User: The target is a Mor transcription activator domain-containing protein from Lachnospiraceae, possibly just one domain of it.

Target sequence: MDNLTRLDNLLDMDPLLLMEHLRKEVDLRFPDGIDTETGKMEAVQMLNKAAAYVCYFKEMETLARITKRDRKRQGCGKEEFDRILGVEEVMEAYKRIAEMHYDAITRMLYTKKLMLEETRMLGKTV

Starting minibinder: SPEIRRQALEISDSQDLEAAEAMLRYIRENAPDTEDGLLYKNLLKWLIRKLRRENGEDDDDWD

Computed backbone of the complex, before any changes:
């Protein structure tokens, strides 16, 4: 979380270097399981982190898009425009990855809730 | 996938436009909704734009 705040000049990076840098810094994982209280708490923490990354990368994508338009309006060359477009696309890709994690973990937790409710209605033990 | 990352980075190092176009098609057809597919699809798109510009193949409406 805090490591991304320290990278607020990311919009000036080369897209390849940015992508590989973010690959090292972005900590998105899937829970191994949610059958224990500890596993469930870890999954909730991972869900919250994914949500924070979605918001962060959505903001960074927007900033890249605005910067790209402003620099074109100010007369930047095509090479710089293409670089910023690449940065925008990297931010969008990481936003989508964070969304994938959020959605997957949400479905995992909801499926477990449904399984527990079905077990109680049928009188079965888990 | 490690293979997608490895090939995309090799293509970036070699600056091979035809390989980049082929790899982009491969990702779109075979791994479009994976983490590495999403990341390296966009890297390859950027690389293709860069290489086409350098070759003079892009005569877009750039002001």
């Amino acid at each position: 979380m805090d490591n991304l705040t320290r990278l607020d000049n990311l919009l000036d990076m080369d897209p390849l270097l940015l992508m590989e840098h973010l690959r090292k810094e972005v900590d998105l994982r899937f829970p191994d399981g949610i059958d224990t209280e500890t596993g469930k708490m870890e999954a909730v923490q991972m869900l919250n982190k994914a949500a924070a990354y979605v918001c962060y990368f959505k903001e960074m994508e927007t900033l890249a898009r605005i910067t790209k338009r402003d620099r074109k309006r100010q007369g930047c060359g095509k090479e710089e425009f293409d670089r910023i477009l690449g940065v925008e696309e990297v931010m969008e890709a990481y936003k989508r990855i964070a969304e994938m994690h959020y959605d997957a973990i949400t479905r995992m937790l909801y499926t477990k809730k449904l399984m527990l409710e079905e077990t109680r209605m049928l009188g079965k033990t888990v | 996938s490690p293979e997608i990352r490895r090939q995309a980075l090799e293509i970036s190092d070699s600056q091979d436009l035809e390989a980049a176009e082929a790899m982009l098609r491969y990702i779109r057809e075979n791994a479009p909704d994976t983490e590495d597919g999403l990341l390296y699809k966009n890297l390859l798109k950027w690389l293709i734009r860069k290489l086409r510009r350098e070759n003079g193949e892009d005569d877009d409406d750039w002001d």

What is the site like?

Reply: It is mostly helical, with a hydrophobic patch around target Leu16, Met19, Tyr94 and Ile97, and charged target residues including Glu20, Arg23, Asp82 and Glu89. The binder meets it mainly through helix 3. All structures and binding outcomes here are computed, not measured.

User: With the starting design as the reference, what does binder Leu43→Asn do? The leucine rests against target Leu16 and Met19.

Reply: Predicted affinity is about the same, so the reference stays. Asn43 keeps only the Met19 contact, suggesting that this position's contact with Leu16 is dispensable.

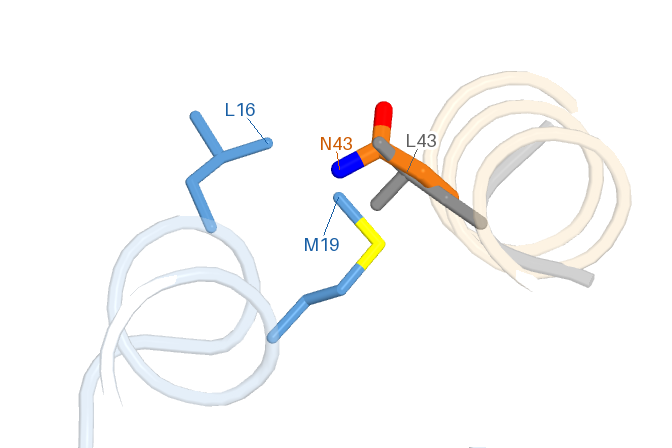
Leu43→Asn beside target Leu16 and Met19, with old side chains gray, new ones orange and target residues blue. In every panel, a dashed line is a polar contact in that particular model; the description keeps to bonds found in a majority of the models.

User: And Glu35→Ser/Tyr40→Ile? Glu35 touches target Ile97 and hydrogen-bonds to His101; Tyr40 lies against target Met19 and hydrogen-bonds to Glu20.

Reply: This mutant is predicted to weaken binding. Ser35 retains only Ile97, and Ile40 has no lasting contact. Both new side chains probably fall short of the hydrogen-bond partners, though their effects cannot be separated.

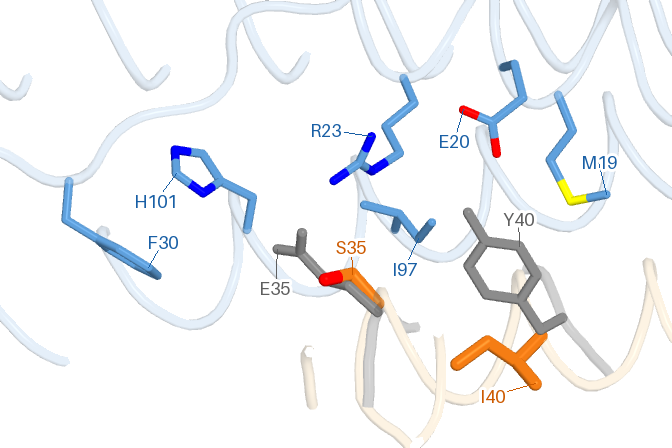
Glu35→Ser/Tyr40→Ile with target Met19, Glu20, Ile97 and His101.

User: What about Tyr40→Leu/Arg49→Tyr? Arg49 leans on target Leu85 and forms a salt bridge with Glu89.

Reply: Predicted affinity is lower. Leu40 loses the tyrosine's contacts, while Tyr49 keeps Leu85 but lacks the charge for a salt bridge. Either loss could outweigh the contacts gained elsewhere.

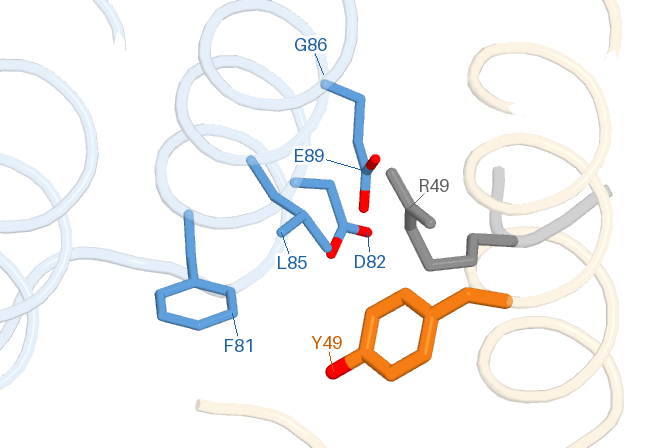
Arg49→Tyr near target Leu85 and Glu89.

User: Binder Arg53 lies along target Lys78 and Glu79 and pairs with Asp82. How does Arg53→Lys fare?

Reply: It is expected to reduce affinity sharply, and no reliable bound arrangement emerges. Lysine keeps the charge, so arginine's reach or branched, hydrogen-bonding tip may matter.

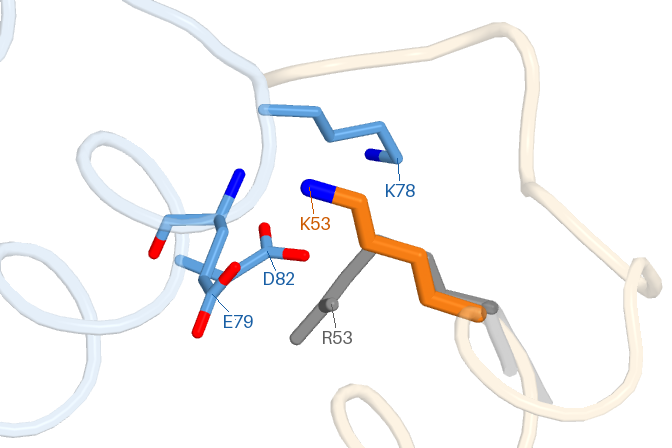
Arg53→Lys with target Lys78, Glu79 and Asp82.

User: Next is Asp33→Ile/Asp36→Tyr. Asp33, in a loop, grazes target Met100; Asp36 forms a salt bridge with target Arg23.

Reply: The pair is predicted to weaken binding. Ile33 only brushes target Arg96 and Met100, and Tyr36 hardly meets Arg23. The lost charge pair is a plausible cause, though not an isolated one.

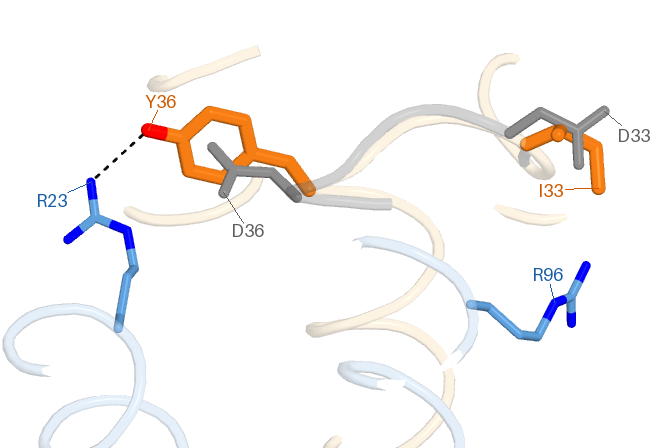
Asp33→Ile/Asp36→Tyr near target Arg23 and Arg96.

User: And Arg53→Met/Asp60→Gly? Arg53 pairs with target Asp82, while Asp60 has no persistent contact.

Reply: Predicted affinity is lower. Met53 still lies along target Lys78 and Glu79 but cannot form the salt bridge, and Gly60 adds no contact. Binder Lys45 also loses its pairing with target Glu89. The drop is smaller than with lysine at 53, which the contacts don't explain.

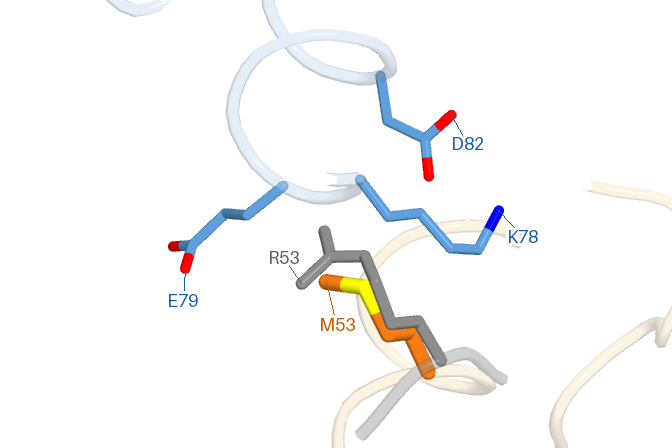
Arg53→Met with target Lys78, Glu79 and Asp82.

User: What of Leu39→Phe/Arg49→Tyr? Leu39 nestles among target Met19, Tyr94 and Ile97, and Arg49 meets target Leu85 and Glu89.

Reply: This mutant is expected to reduce affinity greatly, leaving no trustworthy model of the complex. Tyr49 appears in a milder loss above, so crowding by the phenylalanine is a suspect, without proof.

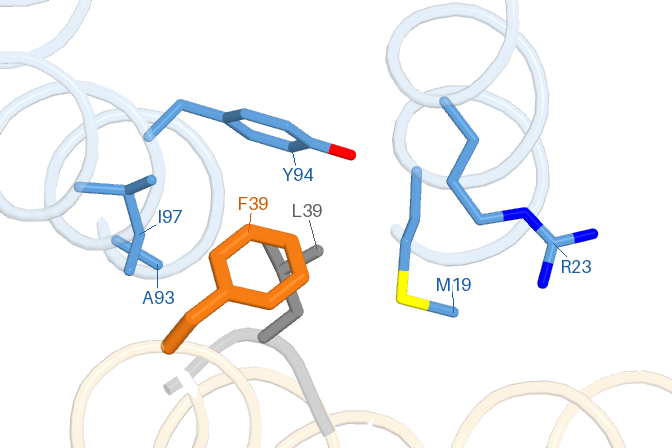
Leu39→Phe among target Met19, Tyr94 and Ile97.

User: How about Asp36→Leu/Arg53→Lys, replacing the partners of target Arg23 and Asp82?

Reply: Predicted affinity is far lower, and the binder's placement is uncertain. Lys53 does that alone, so little can be learned about Leu36.

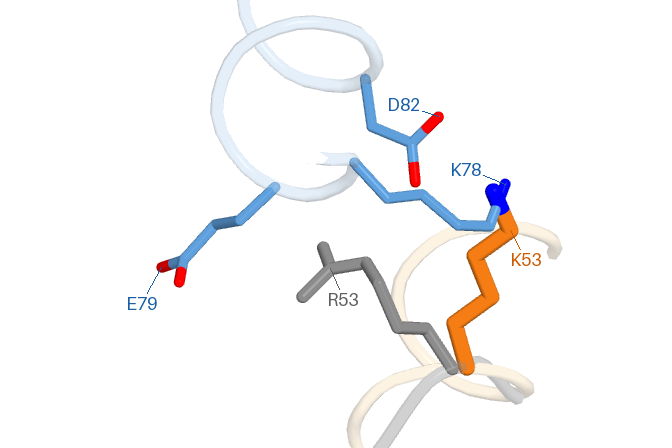
Arg53→Lys, laid onto the reference's pose, with target Lys78, Glu79 and Asp82.

User: And Tyr40→Val/Asp58→Asn? Tyr40 contacts target Met19 and Glu20; Asp58 just skims target Lys78.

Reply: The mutant is predicted to weaken binding severely, with no dependable pose. Every mutant so far that replaces Tyr40 loses ground, suggesting that its ring and hydroxyl matter, but each carries a second edit.

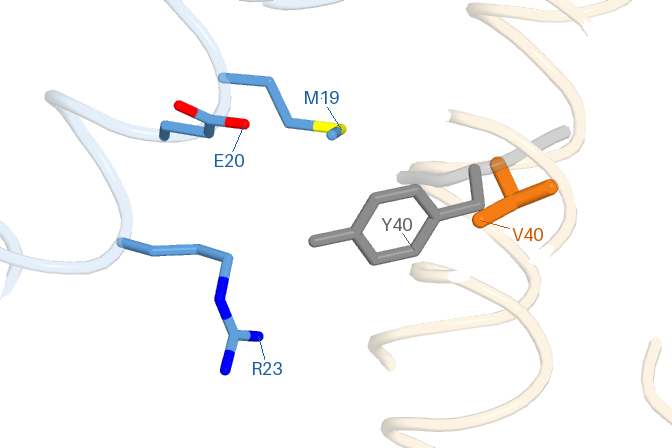
Tyr40→Val near target Met19, Glu20 and Arg23.

User: Binder Trp46 sits against target Asp14 and Pro15. What does Trp46→Phe do?

Reply: Predicted affinity is higher, and this mutant becomes the reference. Phe46 keeps Pro15 and leaves Asp14. The smaller ring may fit more comfortably, though the contacts alone don't account for the gain.

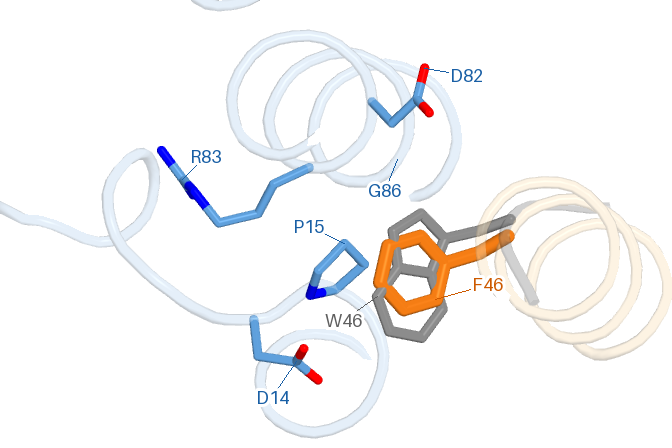
Trp46→Phe beside target Asp14, Pro15 and Asp82.

User: From that reference, what about Arg53→Tyr, at the position touching target Lys78, Glu79 and Asp82?

Reply: It is expected to reduce affinity. Like methionine, Tyr53 preserves the packing but loses the Asp82 salt bridge. Packing alone seems insufficient here, and judging by lysine, so does charge alone.

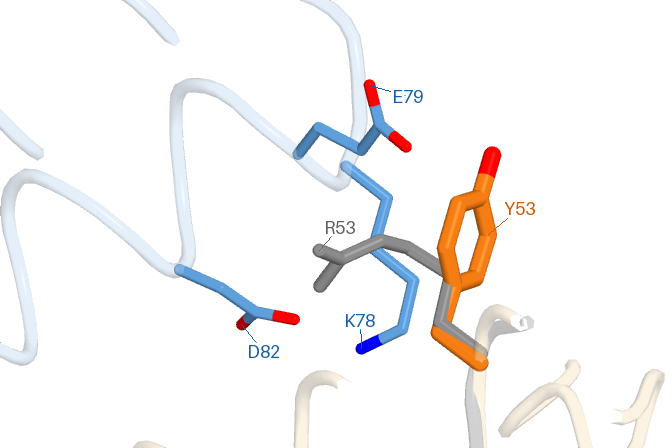
Arg53→Tyr with target Lys78, Glu79 and Asp82.

User: And Asn42→Ala/Arg49→Ser? Asn42 touches target Glu89 and hydrogen-bonds to its backbone; Arg49 pairs with Glu89 and touches target Asp82 and Leu85.

Reply: Predicted affinity is much lower. Ala42 still touches Glu89 but loses the hydrogen bond, and Ser49 holds no steady contact. Removing both polar links to Glu89 along with Arg49's packing probably loosens this region.

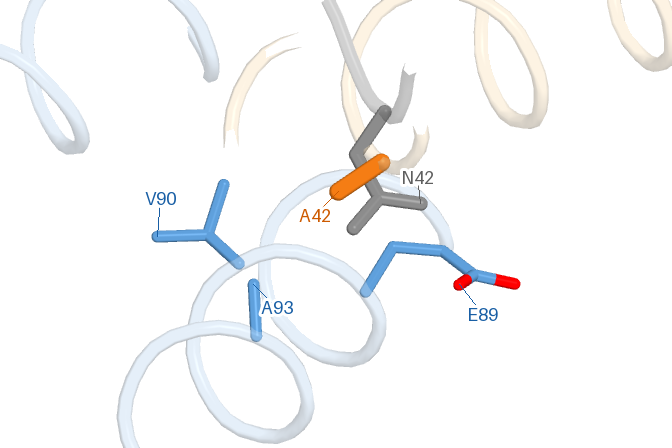
Asn42→Ala near target Glu89, Val90 and Ala93.

User: What happens with Leu43→Ile, where the leucine contacts target Leu16 and Met19?

Reply: Predicted affinity is essentially unchanged, and the reference stays. Ile43 keeps both contacts and adds target Pro15. As with asparagine, the position appears tolerant of similarly sized neutral side chains.

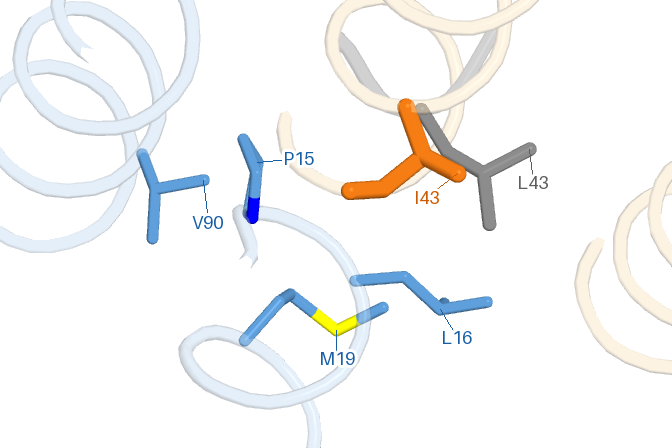
Leu43→Ile with target Pro15, Leu16 and Met19.

User: How does Arg53→Lys, changing target Asp82's partner, fare with Phe46 present?

Reply: It is again predicted to weaken binding drastically, without a credible pose. The preference for arginine appears to hold with either ring at 46.

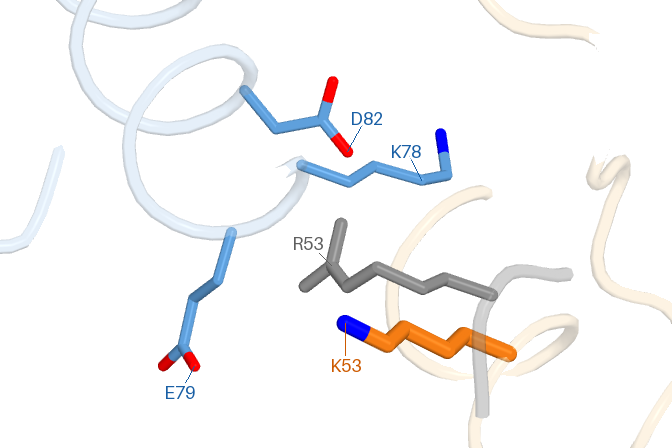
Arg53→Lys beside target Lys78, Glu79 and Asp82.

User: Next comes Ser12→Tyr/Lys45→Arg. Ser12, on helix 1, scarcely reaches target Leu16, and Lys45 pairs with target Glu89.

Reply: This mutant is expected to enhance affinity and becomes the reference. Tyr12 packs against target Asp14 and Leu16 and hydrogen-bonds to Asp14. Arg45 bridges target Glu89 and Glu92, while binder Arg49 gives up its Glu89 pairing. Both larger side chains find extra partners, so either or both may help.

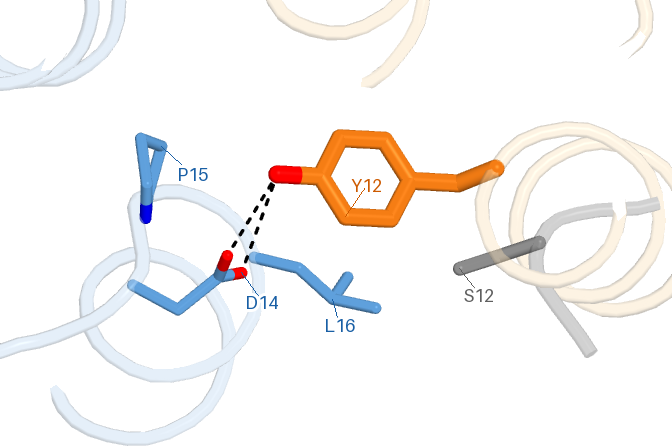
Ser12→Tyr near target Asp14, Pro15 and Leu16.

User: And Tyr12→Asn/Leu43→Asp? Tyr12 holds target Asp14 and Leu16, and Leu43 now touches target Pro15, Leu16 and Met19.

Reply: Predicted affinity is lower. Asn12 loses the tyrosine's contacts, and Asp43 only grazes Leu16 and Met19. A charge beside a hydrophobic patch is probably costly, but the missing ring could also explain the drop.

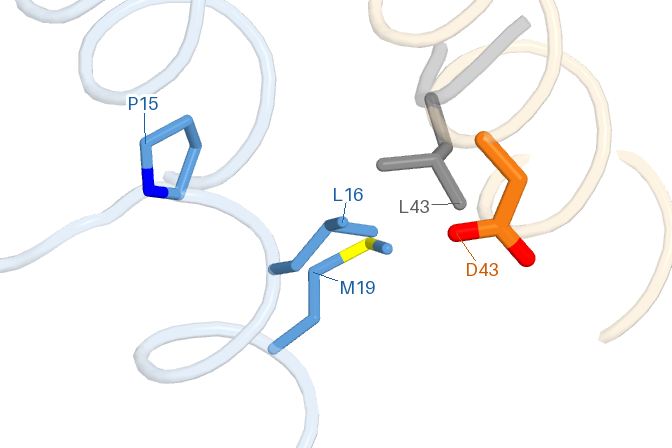
Leu43→Asp with target Pro15, Leu16 and Met19.

User: What about Asp61→Glu/Asp63→Asn, in the binder's tail? Asp61 brushes target Lys72 and Phe81, and Asp63's backbone hydrogen-bonds to Lys72.

Reply: The pair is predicted to strengthen binding and becomes the reference. Glu61 forms a salt bridge with target Lys68, while Asn63 has no stable contact. Glutamate's extra reach is a likely reason, although neither edit appears alone.

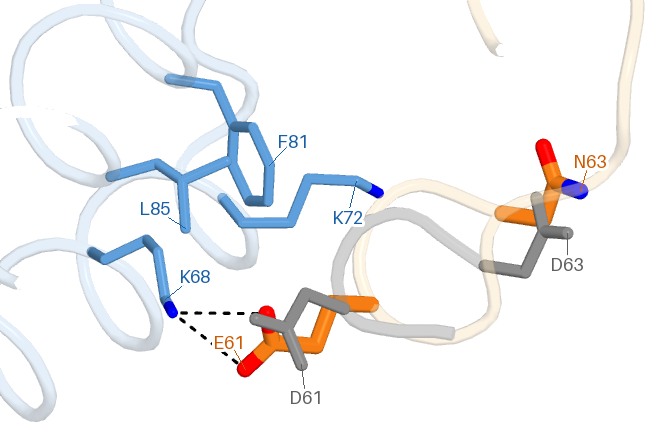
Asp61→Glu/Asp63→Asn near target Lys68, Lys72 and Phe81.

User: Which design is best overall?

Reply: That last reference, carrying Ser12→Tyr/Lys45→Arg/Trp46→Phe/Asp61→Glu/Asp63→Asn. Its predicted affinity is far higher than the starting design's, and its interface is modelled with confidence.

Final sequence: SPEIRRQALEIYDSQDLEAAEAMLRYIRENAPDTEDGLLYKNLLRFLIRKLRRENGEDDDEWN

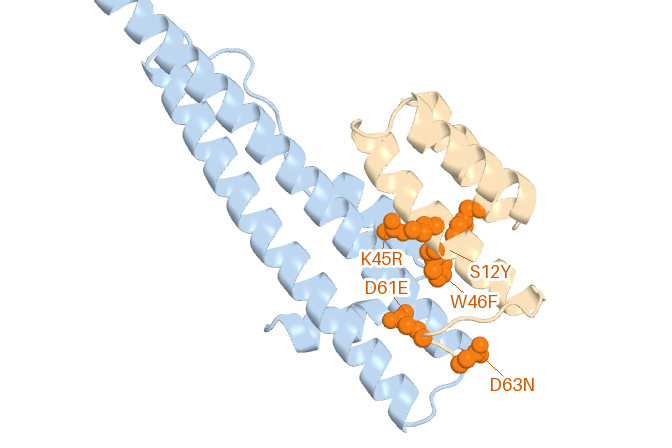
The whole final complex, with the target pale blue, the binder pale orange and side chains that differ from the start as orange spheres.

User: So what does this target want from a binder?

Reply: The clearest preferences in the predictions, both from single edits, are arginine at binder position 53, facing target Asp82, and phenylalanine over tryptophan at 46, against target Pro15.

With less certainty, since the edits come in pairs, the predictions favor Leu39 in the hydrophobic patch, and tyrosines at 12 and 40 that both pack and hydrogen-bond, to target Asp14 and Glu20 respectively. Around target Leu85, Glu89 and Glu92, they favor binder Asn42, Arg45 and Arg49. Acidic side chains at 36 and 61 suit target Arg23 and Lys68. Binder Trp62, never varied, rests on target Lys72, Lys78 and Phe81. Position 43 accepts leucine, isoleucine or asparagine.

The predictions argue against lysine, methionine or tyrosine at 53. More tentatively, they disfavor aliphatic residues at 40, a bulky ring at 39, a negative charge at 43 and shortening both 42 and 49.